Q: The target is a UbiC transcription regulator-associated domain-containing protein from Paraburkholderia.

Target sequence: MLCVRKTIWMDDAPIMHDTTYLSPDIGNEVVDEFGERFVVDALVRHSIHVTKTHLVIDAAPASAEVEEIFGIPNGYPMLRRLYRMVTSDPGITVYGVLQAPFDRLACTVDFP

Starting minibinder: MKEYEMKFLYKGKEYVFVVDVEQEDDITTFTITLEYNGKVLKEMELEVKNTKDNPALIFAAIKAAILELLAQVFGYRTDSERES

Predicted structure:
């Protein structure tokens, strides 16, 4: 089992951290792509079909690694997207955790 | 049918995220569309199982998806490590 960890940067600021677990049987070219882009984009670029996705959205305290990457206090609240994807390649499953500090985005919402 | 419109300023320009939420059985489907000047720049769809009716978690899911959509449209880079 391989683990790819990446920090995603936009405008020279870290916005997300993604930890992905995958079978080495998926191929080294695909594994390299997981380090360079969002997981779904990497799969599409290699013509690997996702047949089922299981998502859990929650909030959890940051780990020490994430605290250092984002420069945030101990236990800072993180928005997390836990994912497990079943692919078209037999027996190949991709799963992981995408997370971001909870307050990096502010928005206004209009209701009818 | 649209449920939410969210506005953001990015580098002096106003962008709109249109979020459609559909619920069918125990699956909630979010369709998030980034628009500028009436044109669709990019769209993303998420399917989330579990009918936990929690507005805070719904907005958390939308915020995370919006960050990803912004990164895909405007560009991003990564620093990565691999472990076996």
């Amino acid at each position: 089992m391989l683990c790819v960890r990446k920090t995603i940067w936009m405008d020279d600021a870290p916005i997300m951290h993604d930890t992905t677990y995958l079978s080495p049987d998926i191929g080294n070219e695909v594994v390299d792509e997981f380090g360079e882009r969002f997981v779904v984009d990497a799969l599409v670029r290699h013509s690997i079909h996702v047949t089922k996705t299981h998502l859990v959205i929650d909030a959890a305290p940051a780990s020490a690694e994430v605290e250092e990457i984002f420069g945030i206090p101990n236990g800072y609240p993180m928005l997390r997207r836990l994912y497990r994807m079943v692919t078209s390649d037999p027996g190949i499953t991709v799963y992981g955790v995408l997370q971001a500090p909870f307050d990096r985005l502010a928005c206004t919402v209009d209701f009818p | 049918m649209k449920e939410y419109e969210m506005k953001f300023l990015y580098k002096g320009k106003e962008y709109v995220f249109v979020v459609d939420v559909e619920q069918e059985d125990d699956i909630t489907t979010f369709t998030i569309t980034l628009e500028y000047n009436g044109k669709v720049l990019k769209e993303m769809e998420l399917e989330v199982k579990n009918t936990k009716d929690n507005p805070a978690l719904i907005f958390a899911a939308i915020k995370a998806a919006i960050l990803e959509l912004l990164a895909q449209v405007f560009g991003y880079r990564t620093d990565s490590e691999r472990e076996s």

A: Every structure here is predicted, and every effect rests on a computed rating of the modelled interface, not on measurement.

Q: The first step mutates the binder with K11I, K63I and L67I. Lys11 forms a salt bridge with target Asp11. In the helix, Lys63 touches target Leu79 and Leu105, hydrogen-bonding to the latter's backbone, while Leu67 meets target Met16 and Leu105. What happens?

A: Predicted binding is greatly reduced, and no reliable complex emerges. Isoleucine cannot replace either lysine's polar interaction, which may matter, but the three effects are inseparable.

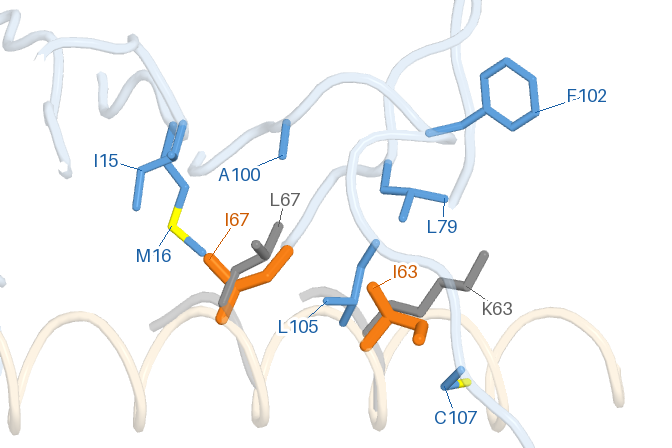
L67I and K63I, overlaid on the earlier pose near target Met16, Leu79 and Leu105, with old side chains gray, new ones orange and target residues blue. Dashes in these pictures mark polar contacts in a single prediction; the text follows the consensus of the predictions, so the two can differ.

Q: What about Y76N with E83A? Tyr76 lies against target Ile8, Arg37 and Phe38, hydrogen-bonding to the Phe38 backbone. Glu83 pairs backbones with target Cys3 and forms a salt bridge with target Arg5.

A: This variant underperforms badly in silico, and its placement is uncertain. Alanine can still pair backbones, so the missing aromatic ring is the likelier cause.

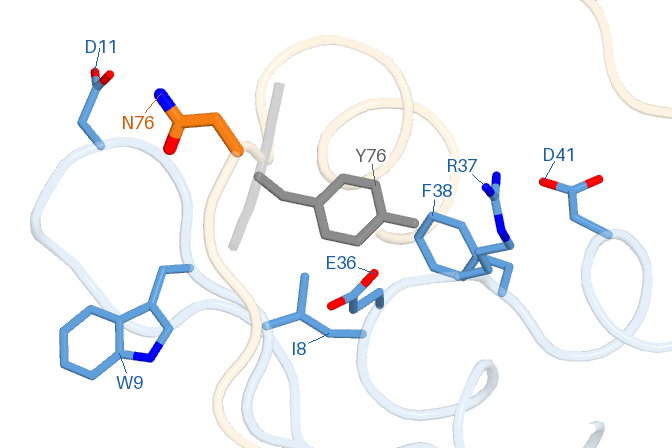
Y76N beside target Ile8, Arg37 and Phe38.

Q: And F8I, Y10H and Y76G? Phe8 rests on target Leu105 and Cys107, Tyr10 touches target Met10 and hydrogen-bonds to target Asp11, and Tyr76 sits as before.

A: The calculation strongly disfavors them and finds no convincing pose. Removing Tyr76 is again a suspect, though it never changes alone.

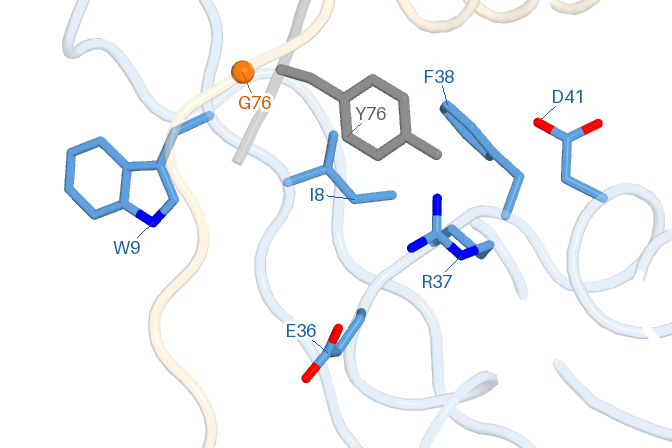
Y76G, overlaid on the earlier pose near target Ile8, Arg37 and Phe38.

Q: Next come V48L, E68N and D79S. Val48 touches target Ile57. Glu68 lies on target Phe38 and forms a salt bridge with target Arg81. Asp79 pairs backbones with target Thr7 and hydrogen-bonds to target Trp9.

A: Predicted binding is reduced, with no dependable pose to inspect. Neutral asparagine cannot keep the salt bridge, which is one possible cause. The starting design remains the best so far.

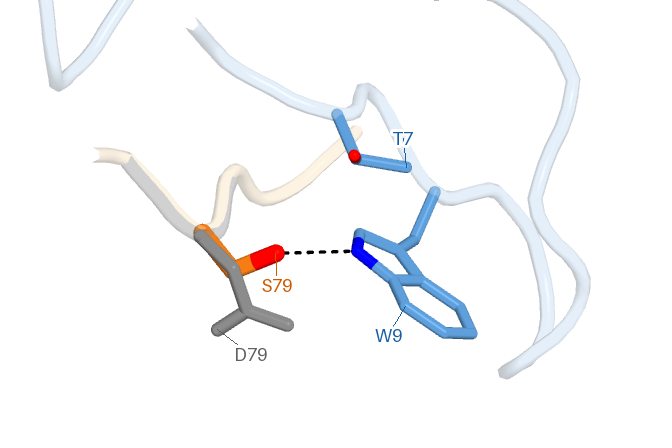
D79S beside target Thr7 and Trp9.

Q: How do L57R and Q72K fare? Both are in the helix, where Leu57 only grazes target Ile57 and Asp58, and Gln72 leans on target Phe38.

A: The pair outperforms the start in silico and is carried forward. Arg57 hydrogen-bonds to the backbone of target Ile57. Lys72 keeps the Phe38 contact and adds a salt bridge with target Asp41. Lysine plausibly suits this spot because its hydrocarbon stem can cover a ring while its tip reaches an acid, though either mutation could supply the gain.

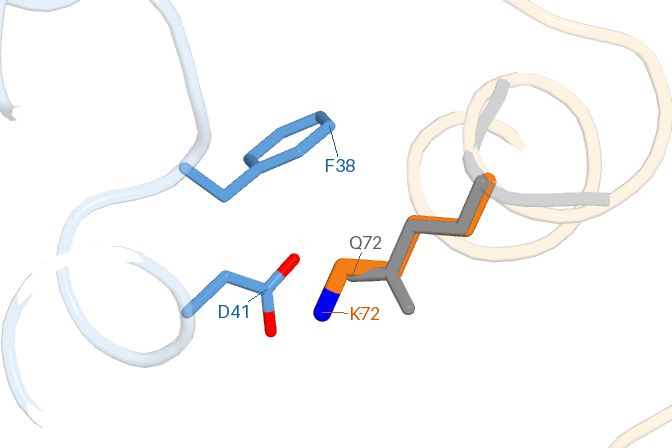
Q72K beside target Phe38 and Asp41.

Q: What of G12Q with E83M? Gly12 is in a loop with no lasting target contact, and Glu83 still meets target Cys3 and Arg5.

A: Predicted binding is essentially unchanged, so neither is kept. Gln12 finds no steady partner. Met83 retains the backbone pairing and rests against Arg5, suggesting that this salt bridge is dispensable.

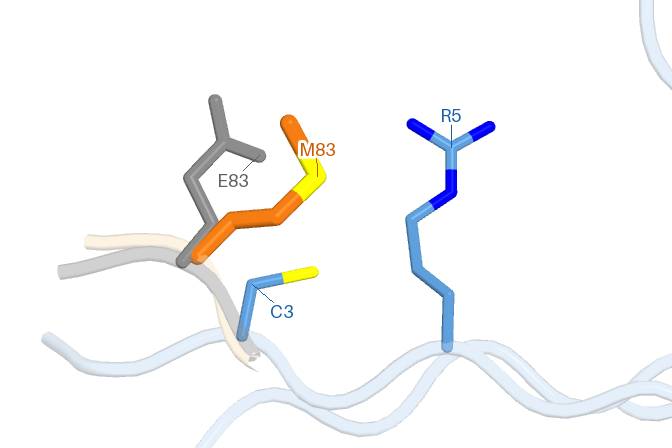
E83M beside target Cys3 and Arg5.

Q: Suppose the helix takes A61S and L70I. Ala61 touches target Ile57, and Leu70 touches target Met10.

A: The calculation rates this about level with the best design so far, which stays. Ser61 hardly reaches Ile57, while Ile70 contacts Met10 and also target Leu105. Such modest swaps seem tolerated, unless their effects cancel.

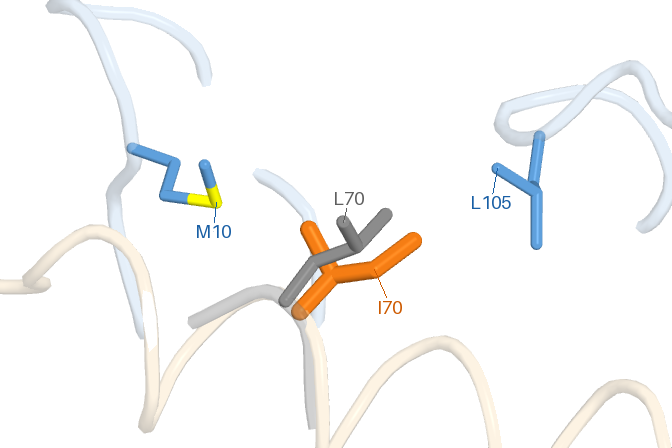
L70I beside target Met10 and Leu105.

Q: And A61L with L70Y, at those same positions facing target Ile57 and Met10?

A: These underperform in silico. Leu61 keeps Ile57, and Tyr70 reaches Met10 and target Leu105. However, binder Tyr10 loses its packing on target Met10 and Asp11, and binder Lys11 loses its salt bridge. The added bulk may displace that part of the binder.

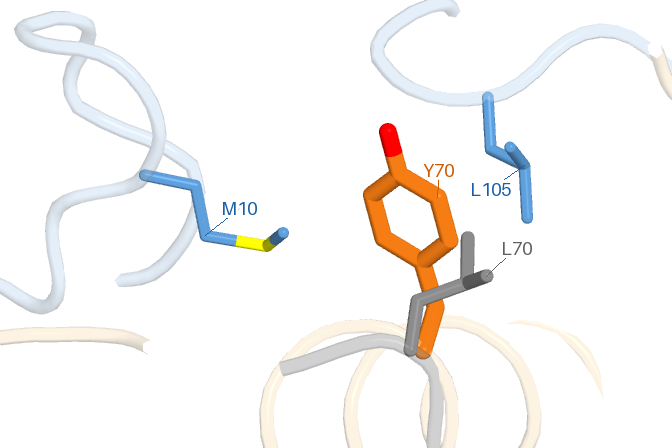
L70Y beside target Met10 and Leu105.

Q: What does E68R do alone? Glu68 has its contact with target Phe38 and its salt bridge with target Arg81.

A: It is disfavored by the calculation. Arg68 touches more of the target, spanning Met16, Phe38, Arg81 and Leu98, but puts a positive charge beside Arg81. Trading attraction for repulsion probably outweighs the extra packing.

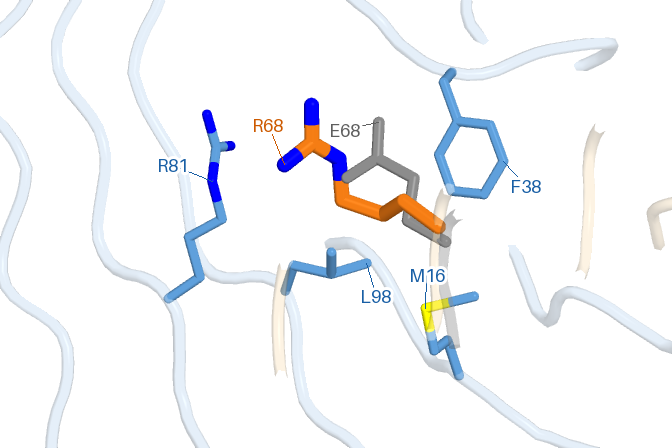
E68R among target Met16, Phe38, Arg81 and Leu98.

Q: Consider L46A, E68D and K72F. Leu46 rests on target Leu55. Glu68 and Lys72 both touch target Phe38 and form salt bridges with target Arg81 and Asp41, respectively.

A: Predicted binding falls sharply, and no trustworthy pose remains. Aspartate keeps the charge but may be too short, phenylalanine cannot form a salt bridge, and alanine offers less hydrophobic surface. Any of these could contribute.

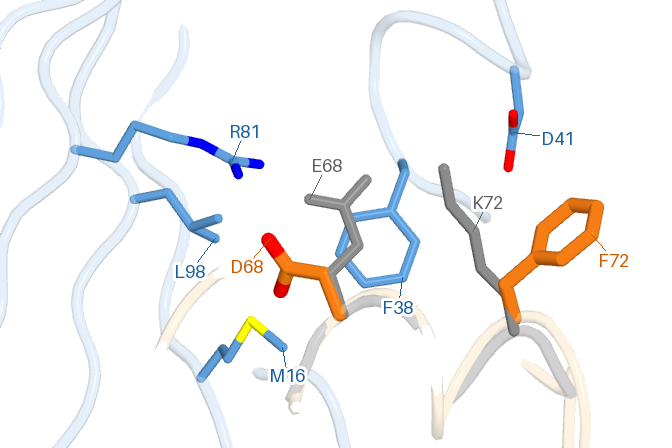
E68D and K72F, overlaid on the earlier pose near target Phe38, Asp41 and Arg81.

Q: How about E68L with L70S? Glu68 again starts against target Phe38 and Arg81, and Leu70 against target Met10.

A: The variant underperforms the best design so far in silico. Leu68 contacts target Met16, Phe38, Arg81 and Leu98 without a salt bridge, and Ser70 still touches Met10. Binder Arg57 and Ala61 lose their contacts with target Ile57. Hydrophobic packing may be a poor substitute for the charge pair, although the smaller serine could also cost something.

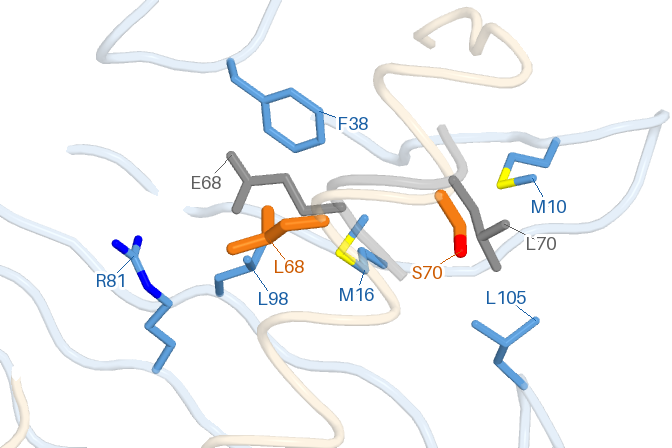
E68L and L70S near target Met10, Met16, Phe38 and Arg81.

Q: What follows from K72N, T78H and D79Y? Lys72 meets target Phe38 and Asp41. Thr78 touches target Lys6 and Glu36 and hydrogen-bonds to the backbone of target Gly35. Asp79 bonds to target Thr7 and Trp9.

A: They are heavily disfavored, and the modelled placement is unreliable. Asparagine gives up the salt bridge, and two rings may crowd a strand that pairs closely with the target.

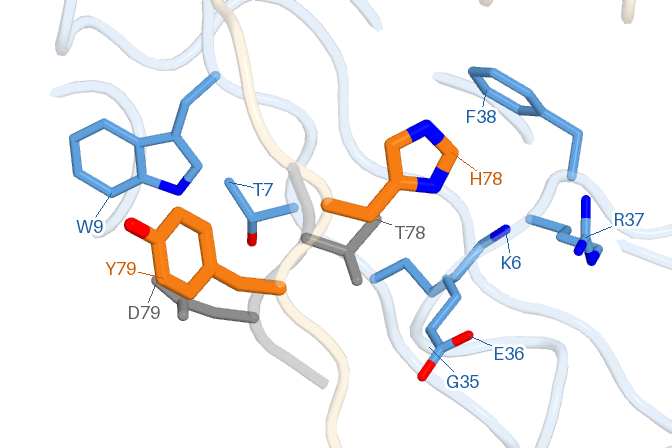
T78H and D79Y near target Lys6, Thr7, Trp9 and Gly35.

Q: And E83T alone? Glu83 has its backbone bond to target Cys3 and its salt bridge with target Arg5.

A: Predicted binding is improved, and this becomes the best design so far. Thr83 keeps only the backbone bond. Elsewhere, binder Met6 gains target Cys107, but binder Arg57 loses its hydrogen bond, and binder Glu5 and Glu81 approach like charges on the target. These contacts do not explain the gain. Threonine's preference for strands might, which would fit methionine bringing no benefit.

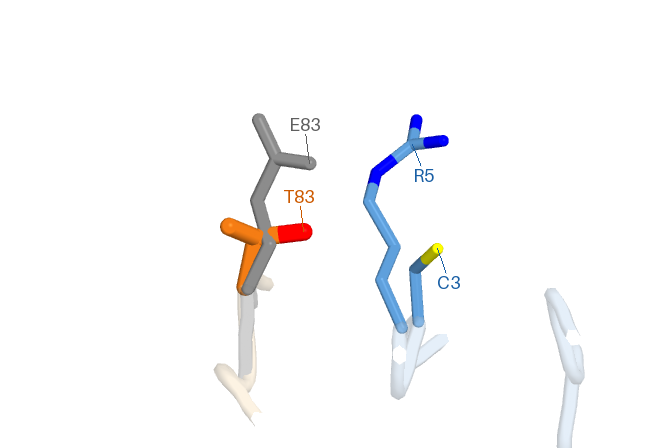
E83T beside target Cys3 and Arg5.

Q: What if E68Y replaces the glutamate that meets target Phe38 and Arg81?

A: The result is a large drop in predicted binding. Tyr68 keeps Phe38 and hydrogen-bonds to target Asp41, but the Arg81 salt bridge is gone. Every replacement tried here accompanies a decline, suggesting that both glutamate's charge and its reach matter.

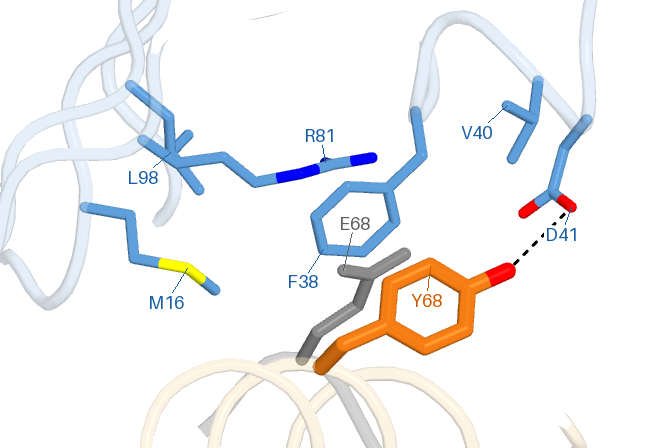
E68Y near target Phe38, Asp41 and Arg81.

Q: Take M6A, K63P and L67I. Met6 lies on target Cys107 and Val109. Lys63 now touches target Leu79 and hydrogen-bonds to the backbone of target Phe102. Leu67 meets target Met16 and Leu105.

A: In silico, this set underperforms by a wide margin. Ala6 keeps only Cys107, Pro63 scarcely reaches the target, and Ile67 retains both partners. Proline removes the lysine's hydrogen bond and may distort the helix, making it a plausible but unproven cause.

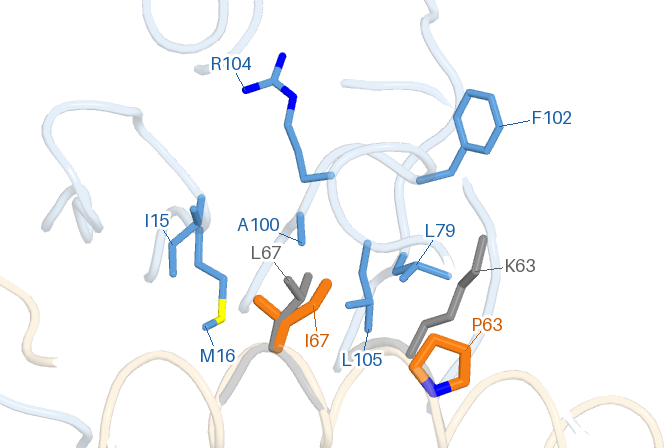
L67I and K63P near target Met16, Leu79, Phe102 and Leu105.

Q: What about M6L, F8I and A64L? Met6 contacts target Cys107 and Val109, Phe8 now contacts target Cys107, and Ala64 just brushes target Met16.

A: The calculation strongly favors this step, and all three are kept. Leu6 retains both partners, and Ile8 shifts to target Leu105. Leu64 reaches target Met16, Leu79, Arg80, Arg81 and Gln99, while binder Leu46, Arg57 and Ala60 also gain packing. Leucine probably fills space that alanine leaves empty, though no variant isolates it. F8I also appears in the earlier set with Y10H and Y76G, so a mutation in a disfavored group need not be harmful in every setting.

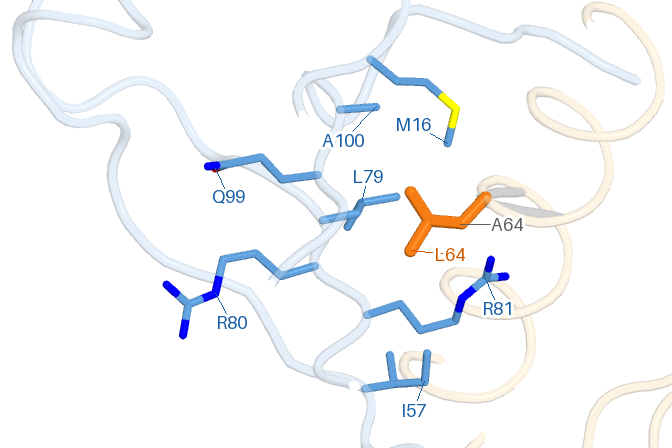
A64L among target Met16, Leu79, Arg80, Arg81 and Gln99.

Q: Which design is best overall?

A: This last one, carrying M6L, F8I, L57R, A64L, Q72K and E83T. Its predicted binding is far better than the start's, and its interface is modelled with confidence.

Final sequence: MKEYELKILYKGKEYVFVVDVEQEDDITTFTITLEYNGKVLKEMELEVKNTKDNPARIFAAIKLAILELLAKVFGYRTDSERTS

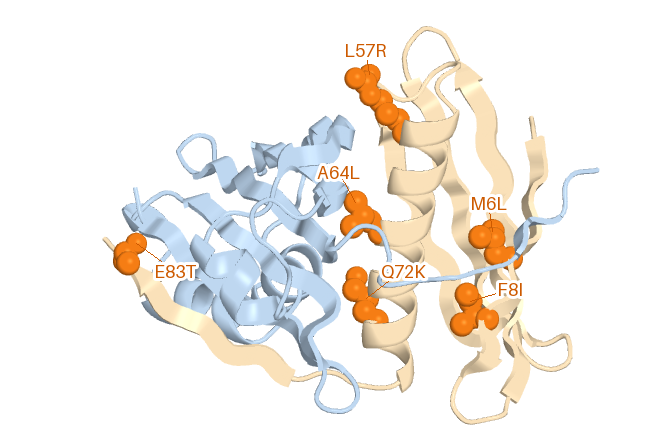
The final complex, with the target pale blue, the binder pale orange and side chains that differ from the start as orange spheres.

Q: What does this target want from a binder?

A: The predictions favor a strand, binder residues 77 to 83, that pairs backbones with target Cys3, Arg5, Thr7 and Trp9, with threonine at 83. Beside it, they favor keeping aromatic Tyr76 against target Ile8, Arg37 and Phe38.

In the helix, the clearest preference is glutamate at 68, facing target Arg81. Evidence from grouped mutations supports lysine at 72 for target Asp41, lysine at 63, arginine at 57, and leucine at 64 for the patch around target Met16 and Leu79. Aliphatic side chains at binder 6 and 8 suit target Leu105, Cys107 and Val109, while binder Tyr10 and Lys11 engage target Asp11.

The calculations argue against reversing or removing the charge at 68 and, less directly, against shrinking Tyr76, putting proline at 63, or adding bulk at 61 and 70 or at 78 and 79. Extra contacts alone do not reliably improve predicted binding, especially when they come with the loss of a well-placed charge pair.